# Editing a nanobody against an archaeal acylphosphatase

The surface this nanobody covers lies where a β-sheet meets a helix in an acylphosphatase from a Candidatus Woesearchaeota archaeon. It mixes hydrophobic side chains with lysines, asparagines and exposed strand backbone. All structures and outcomes here are computed, and none has been checked by experiment.

Target sequence: MITAQIIINGLVQGVSFRYYTKKTALSLGLTGFVKNLKDGSVEIVVRGNKDNINKLINWCKKGSEQAKVENVKIKEINLIEKFNLFEIRY

Starting nanobody: EVQLVESGGGLVEAGGSLRLSCVASGLSLSSASLAWFRQVPGQEREFVSHIFTILSRTYYADSVKGRFTISRDNAKNAMYLQMNELKPDDTAVYYCAASEWWDLKPKIPGAYDFWGQGTQVTVSS

Folding the sequences together gives this model.
Amino acid sequence: MITAQIIINGLVQGVSFRYYTKKTALSLGLTGFVKNLKDGSVEIVVRGNKDNINKLINWCKKGSEQAKVENVKIKEINLIEKFNLFEIRY
Amino acid sequence: EVQLVESGGGLVEAGGSLRLSCVASGLSLSSASLAWFRQVPGQEREFVSHIFTILSRTYYADSVKGRFTISRDNAKNAMYLQMNELKPDDTAVYYCAASEWWDLKPKIPGAYDFWGQGTQVTVSS
């Protein structure tokens, strides 16, 4: 079990990216959240097993159909917050 | 202040082996994105090997696959490059590189925030 922070840059807001991130994360049994950042990027904080987090990262390389993903950065973090499910945050 | 210090370079005959070491201070290598690059004078830094430490994945340039092995030792906060079956074309200054963030383009020098000063590897025929 690890917690990862993922930052996605590109044309990734206003293209249903967060909706499909949530759908993918729930199907993988992952917990956490996805939100838009002020600089136009998308932030994901996700907790789960490494293999399923890797599957989410692979999805993020392409993203939603209308998204144009230019870069993905990942960092392991230590976070006290507990997540019940995976949610969209505003 | 983050510092990366390479060692283990030297002169070796073709077909020989060397083990490079990179010891870090000010940064924990256990969770960092780690890489080796090399550079011949007048050329840009060339990717050699990368560890995605979060997912425990290793990657190699085609020119070194099967001959080089990247590894780390968390207790010593160190990264290593075992270089076997060395060729004259492997002659270069070898640099260790690190970042707190893993980038999906790990073969580009810009993916790394911290760099060592380099260690010379010279392979004679």

Residues are numbered sequentially along each chain, without an antibody numbering scheme. The binder starts out using two loops. In CDR2, F52 and I54 meet the target's strand around I74, while L55 rests on the target's helix at K50 and N54. In CDR3, W101 lies across the target's sheet, and W102 and L104 form backbone hydrogen bonds with target I74 and V72, respectively.

Each trial edits the working design, meaning the best so far. Edits always refer to the binder.

## Trial 1: D103→Q

D103, in CDR3, only grazes the target's N71, V72 and K73. With glutamine there, computed binding goes up, and the edit is kept.

Q103 settles against target K73. Its longer, neutral side chain may lie more easily along the lysine's hydrocarbon stem, which would make up for the lost negative charge.

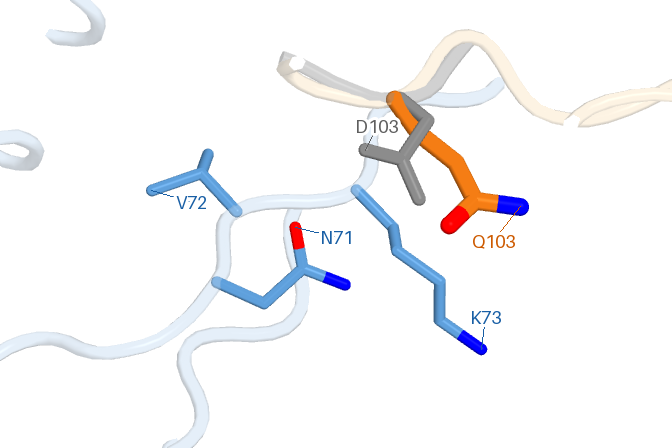
D103→Q beside target N71, V72 and K73, with the old side chain gray, the new one orange and the target's residues blue. Each close-up shows one of several predicted models, with close polar atoms joined by dashes; the description keeps to bonds found in a majority of the models.

## Trial 2: W102→V

W102 holds the target's I74 through both a backbone hydrogen bond and side-chain packing. The valine variant is predicted to bind much worse and is dropped.

The hydrogen bond survives, but the packing disappears. Valine is hydrophobic yet short, so the likely problem is that it cannot reach far enough to cover the isoleucine.

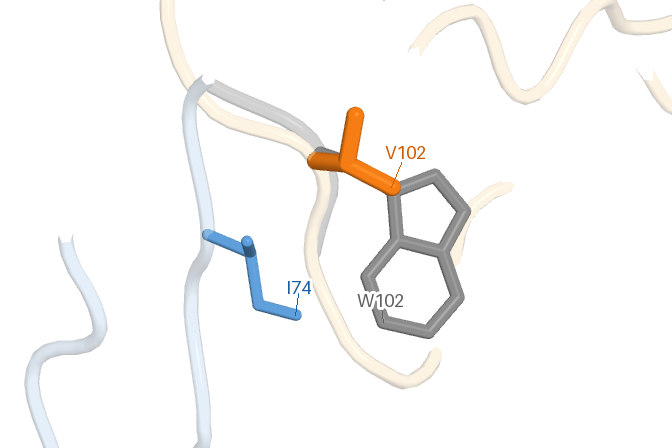
W102→V next to target I74.

## Trial 3: Q103→D and L104→S

Q103 leans on target K73, and its neighbor L104 currently touches target K61 and N71. Predicted binding is stronger after the two edits, and this becomes the working design.

The restored D103 hydrogen-bonds to target N71 and still touches K73. S104 sits against target V72 and bonds to its backbone through both main chain and hydroxyl. The binder's W102 also reaches target K61, and its K105 bonds to the backbone of target E70. Because position 103 is back to its original residue, L104→S alone separates this design from the start. A small hydroxyl probably suits the exposed strand backbone, which a leucine side chain cannot hydrogen-bond to.

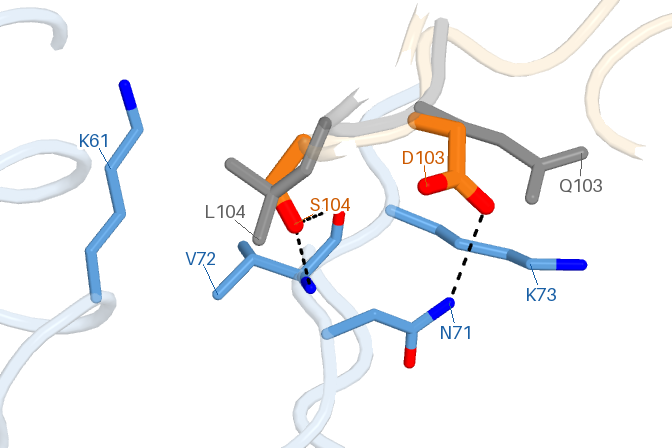
Q103→D and L104→S with target K61, N71, V72 and K73.

## Trial 4: P106→F

P106 lies further along CDR3 and has no lasting contact with the target. Phenylalanine makes a better predicted binder and is carried forward.

F106 makes no steady contact either. The binder's K105 now rests against target N71, while W102 loses target K61 and D103 loses target K73. These shifts do not clearly explain the gain, though removing proline's backbone constraint may let the loop settle differently.

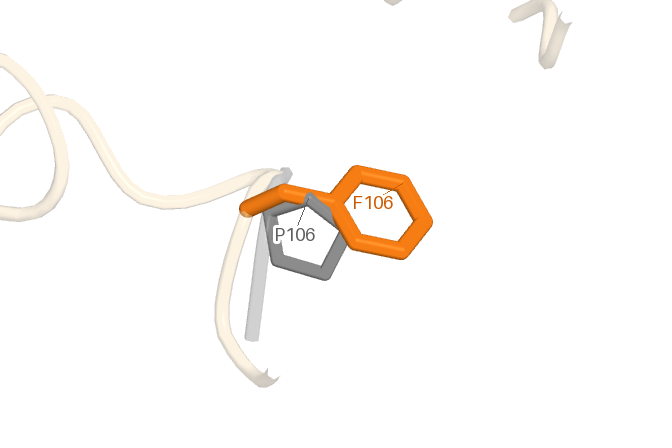
P106→F, with no target residue near enough to be drawn.

## Trial 5: S31→T and E100→D

S31, in CDR1, stays clear of the target, and E100, in CDR3, just brushes the target's I74 and K75. Computed binding is essentially unchanged, so neither edit is kept.

T31 is likewise out of contact, and D100 brushes the same residues. Both edits preserve the side chain's chemistry at positions that appear to contribute little.

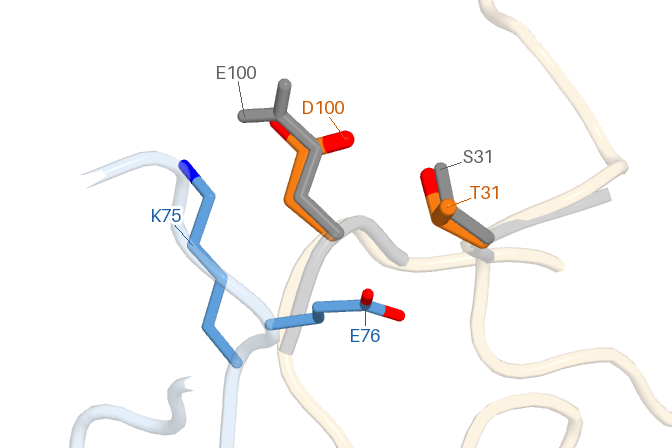
S31→T and E100→D, shown with target K75 and E76.

## Trial 6: L55→G and S104→G

L55 rests on the target's helix at K50 and N54, and S104 is hydrogen-bonded to target V72. Predicted binding is far weaker with the two glycines, and the working design stays as it is.

The model can no longer place the binder reliably, so there are no new contacts to interpret. Removing a side chain from each loop, while making both more flexible, plausibly loosens the whole interface. The loss cannot be assigned to either edit alone.

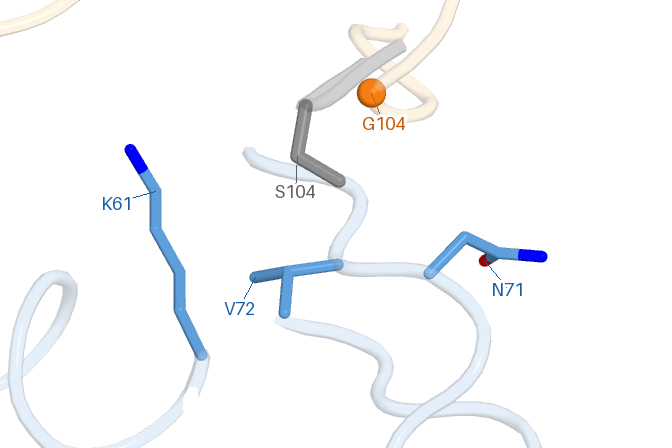
S104→G with target K61, N71 and V72.

## Trial 7: W102→Y

W102 still covers target I74 and bonds to its backbone. In predicted binding, the tyrosine variant scores below the working design, and it is set aside.

Y102 keeps both interactions, so the contacts do not account for the drop. Its smaller ring may bury less surface in this arrangement of the loops.

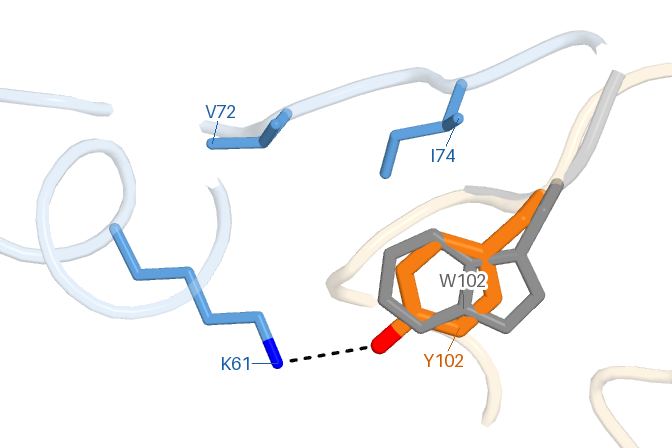
W102→Y among target K61, V72 and I74.

## Trial 8: E100→D and W102→M

E100 sits at the fringe of target I74 and K75, while W102 lies firmly against I74. The pair leaves predicted binding about level and is not adopted.

D100 remains marginal, and M102 keeps the backbone bond and the packing. In CDR2, L55 gains contact with target I53 and a backbone hydrogen bond to target N54, to which the binder's R57 also bonds. Methionine's long side chain seems able to stand in for a ring here, although the extra CDR2 contacts may be offsetting some loss.

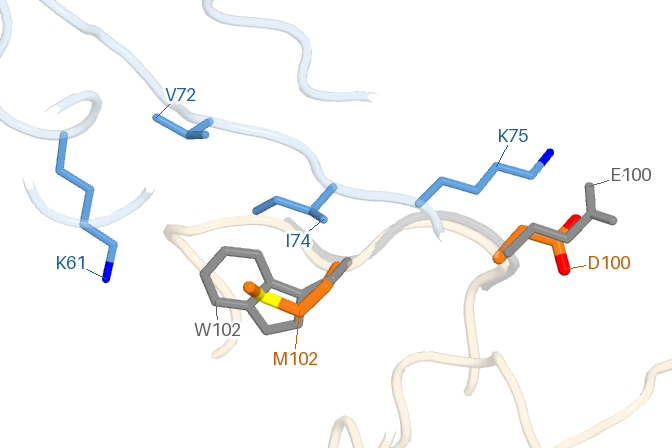
E100→D and W102→M with target K61, V72, I74 and K75.

## Trial 9: E100→D

This time E100, with its faint contact to target I74 and K75, is changed alone. Computed binding hardly moves, and glutamate stays.

D100 makes the same faint contact, so the acid's length seems unimportant. This also suggests that it was not masking a large effect of methionine in trial 8.

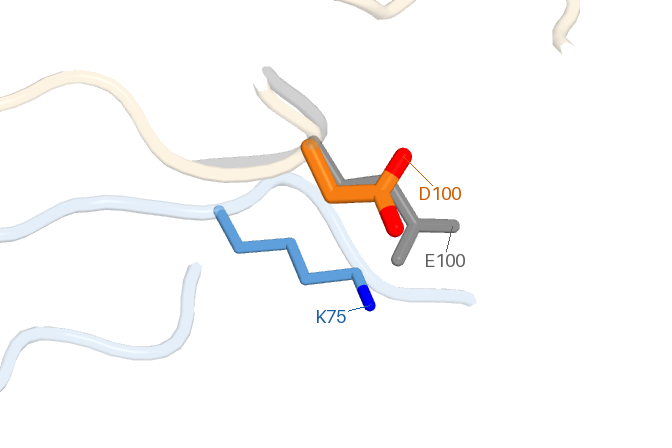
E100→D near target K75.

## Trial 10: S31→T

S31, which has no steady partner on the target, is also changed alone. The variant is predicted to bind about as well as the working design and is not kept.

T31 finds no partner either. Together with trial 9, this shows that the flat result of trial 5 did not hide two opposing effects.

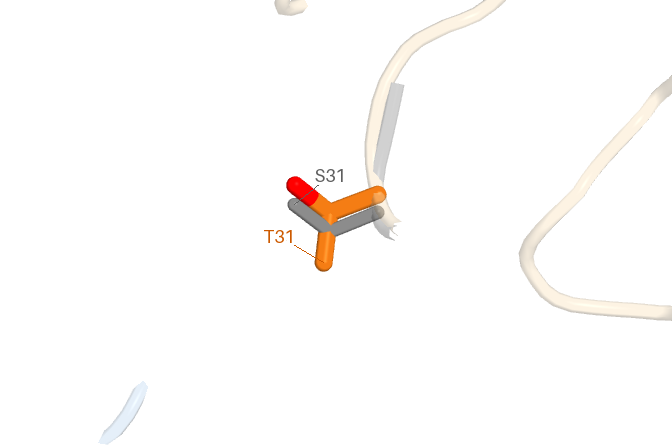
S31→T, with no target residue close enough to appear.

## Trial 11: S104→W and K105→R

S104 bonds to the backbone of target V72, while K105 bonds to the backbone of target E70 and touches N71. Despite the added bulk, predicted binding holds roughly steady, and the working design is retained.

W104 keeps the main-chain bond and spreads over target K61, V69, E70, N71 and V72. The serine hydroxyl's bond is gone, however, and R105 loses the bond to E70 and only skims N71. The binder's D103 regains target K73. Broader packing may be compensating for lost hydrogen bonds, so position 104 evidently need not be small.

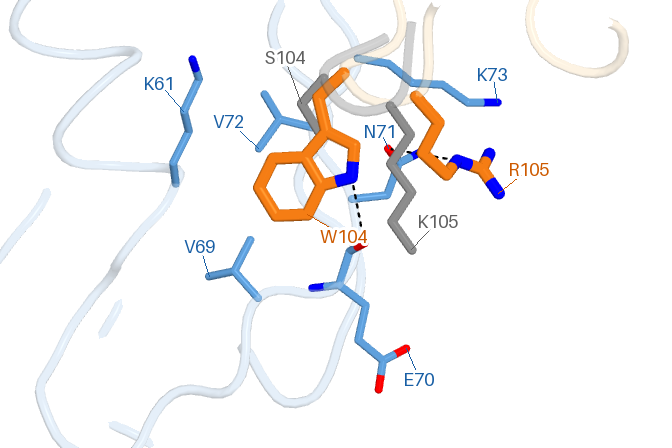
S104→W and K105→R with target K61, V69, E70, N71, V72 and K73.

## Trial 12: T53→S and W102→Y

T53, in CDR2, has no steady target contact, and W102 covers target I74 and bonds to its backbone. Computed binding goes up, and both edits enter the working design.

Y102 keeps the hold on I74 and adds a hydrogen bond to target K61. S53 comes just within reach of target K50. The binder's L55 gains target I53 and I74, plus a backbone hydrogen bond to N54.

Tyrosine alone lowered predicted binding on the same background in trial 7, so T53→S makes the difference, at least in this pairing. Losing a methyl group may let CDR2 nestle against the helix in a way that also suits tyrosine. Serine is not tested alone, so its independent effect is unknown.

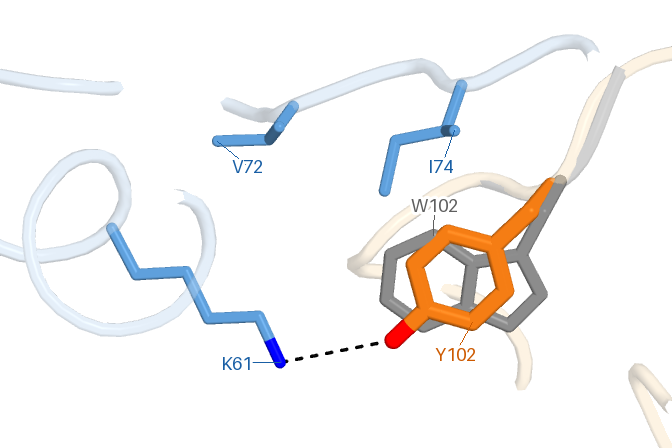
W102→Y, shown with target K61, V72 and I74.

## Trial 13: Y102→T

Y102 now links the target's strand at I74 to its helix at K61. Threonine gives a poorer predicted binder and is discarded.

T102 retains only the backbone bond, and L55 loses its recently gained contacts with target I53, N54 and I74. The binder's R57 forms a salt bridge with target D51, and its K105 bonds to the backbone of target E70, but these do not make up the loss. Threonine's hydroxyl is probably on too short a side chain to replace tyrosine's.

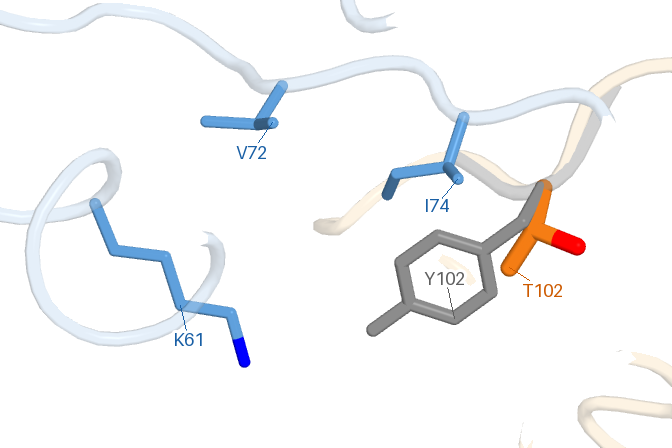
Y102→T beside target K61, V72 and I74.

## Trial 14: Y102→N

The same tyrosine, lying against target I74 and bonded to K61, becomes asparagine. Predicted binding is weaker, so Y102 stays.

N102 keeps the main-chain bond and adds a side-chain bond to the backbone of I74, but it loses the packing and the link to K61. L55 gives up the same contacts as in trial 13, while the binder's I54, D103 and K105 pick up target K75, K73 and E70, respectively. An extra hydrogen bond apparently cannot replace coverage of the isoleucine.

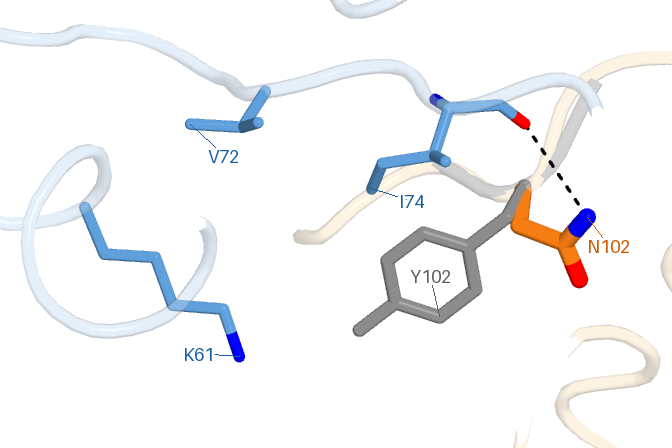
Y102→N beside target K61, V72 and I74.

## Trial 15: L55→I and W101→D

L55 fits among target K50, I53, N54 and I74, and W101 spans target Q5, I7, K73, I74 and K75. Computed binding falls sharply, and both edits are rejected.

I55 now touches only target I57, and D101 only K75. The binder's R57 loses its hydrogen bonds to target N54 and N58, while I54 and D103 gain target I2 and K73. An acid might seem a good partner for the nearby lysines, but it cannot cover the sheet as tryptophan does. Isoleucine's different branching may also fit the helix poorly, and the two effects cannot be separated.

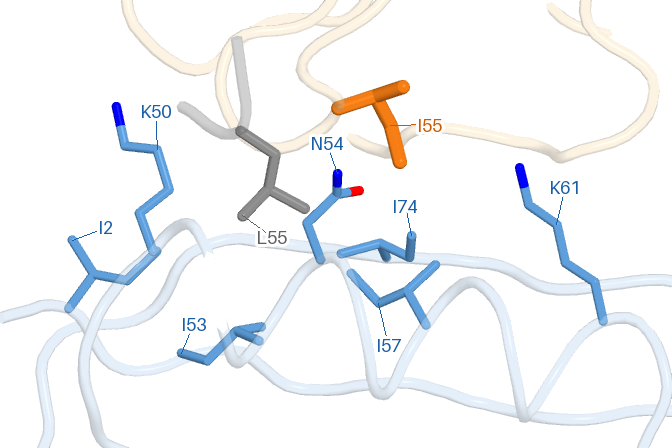
L55→I with target I2, K50, I53, N54, I57, K61 and I74.

## Trial 16: Y102→F and S104→K

Besides their main-chain bonds, Y102 and S104 use their hydroxyls to bond to target K61 and the backbone of target V72, respectively. This variant is predicted to bind far worse and is not kept.

F102 still covers target I74, K104 lies along target N71 and V72, and both main-chain bonds persist. Both hydroxyl bonds are lost. The binder shifts elsewhere too: S31 and S53 engage target E76, S53 bonds to K50, and L55 loses K50, I53 and its bond to N54. The missing hydroxyls may matter, as may a new positive charge near target K61, but neither edit is isolated.

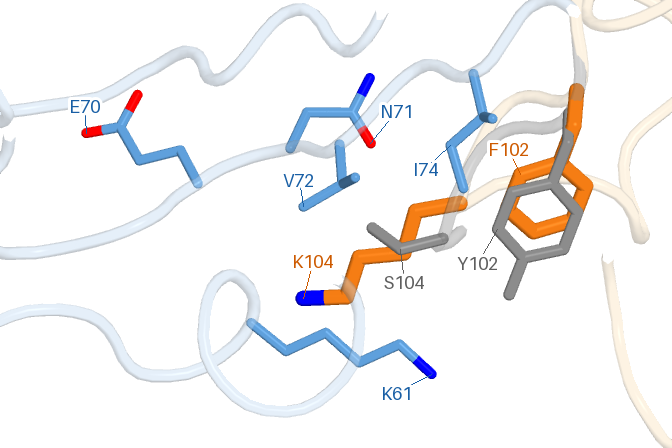
Y102→F and S104→K with target K61, E70, N71, V72 and I74.

## Trial 17: E100→D

E100 still only grazes target I74 and K75, now in a design carrying S53 and Y102. Predicted binding shows no real change, and the edit is left out.

D100 is just as peripheral as before, suggesting that the rearranged interface has given this position no new role.

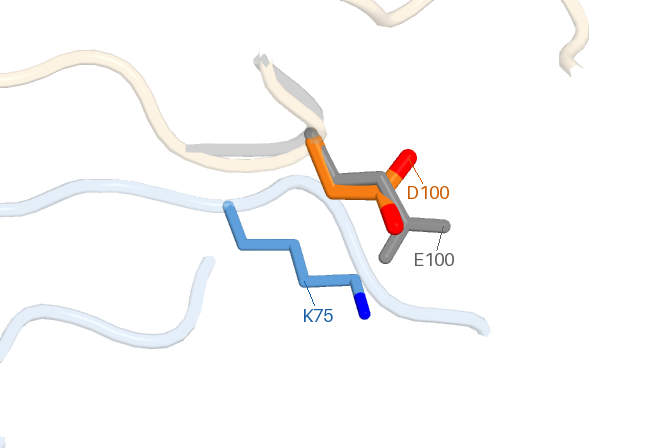
E100→D alongside target K75.

## Trial 18: Y102→V

Y102, which covers target I74 and reaches K61, is replaced by valine. Computed binding goes down steeply, and tyrosine remains.

V102 keeps only the backbone bond, and L55 again loses its added contacts with target I53, N54 and I74. As in trial 2, a short side chain seems to leave I74 poorly covered. The contacts do not explain why valine costs more than the similarly shaped threonine.

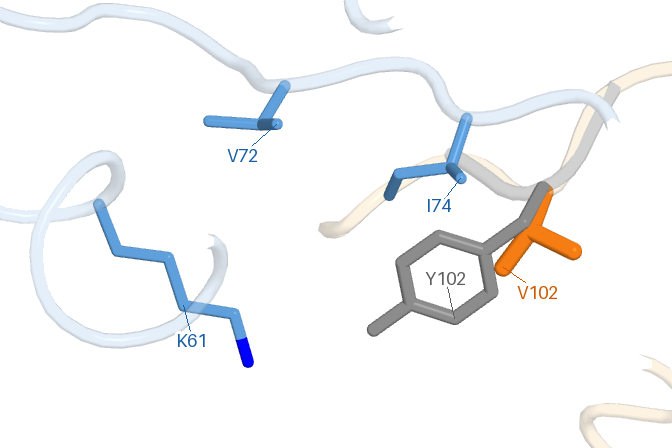
Y102→V beside target K61, V72 and I74.

## The best design

The design from trial 12 is the overall best. It carries T53→S, W102→Y, L104→S and P106→F, is predicted to bind far better than the start, and has a confidently modelled interface.

Final nanobody: EVQLVESGGGLVEAGGSLRLSCVASGLSLSSASLAWFRQVPGQEREFVSHIFSILSRTYYADSVKGRFTISRDNAKNAMYLQMNELKPDDTAVYYCAASEWYDSKFKIPGAYDFWGQGTQVTVSS

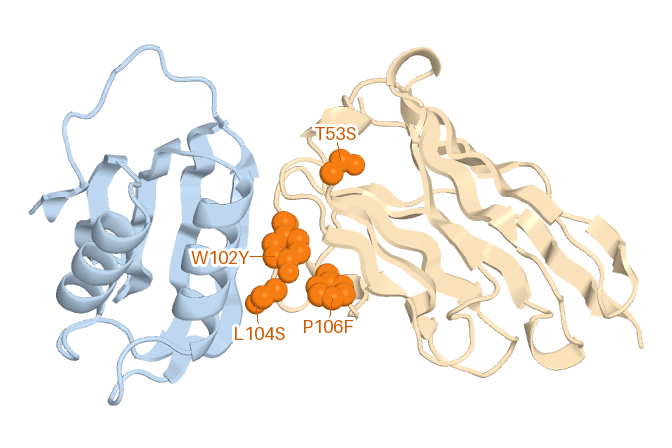
The final complex, with the target pale blue, the binder pale orange and side chains that differ from the start as orange spheres.

## What this target wants from a binder

The predictions favor a CDR3 that pairs with the target's strand, through backbone bonds from binder positions 102 and 104 to target I74 and V72. Position 102 also needs a side chain long enough to cover I74. Tryptophan serves, methionine is tolerated, and tyrosine does best when accompanied by S53, reaching target K61 as well. At 104, serine is favored over leucine, probably for its extra backbone bond, though tryptophan is tolerated alongside R105. Phenylalanine is preferred to proline at 106, apparently indirectly.

Around this core, the best model has the binder's broad W101 ring across the sheet, F52 against target I74, and L55 between helix and strand. Polar D103 bonds to target N71, and R57 to target N54 and N58, although R57 also sits close to the like-charged K61. Conservative changes at binder positions 31 and 100 make little difference.

The predictions argue against short side chains at 102, whether hydrophobic or polar. They also disfavor, as pairs, glycines at 55 and 104, I55 with D101, and F102 with K104. Throughout, the modelled backbone pairing counts for most when the side chains around it also fit the target.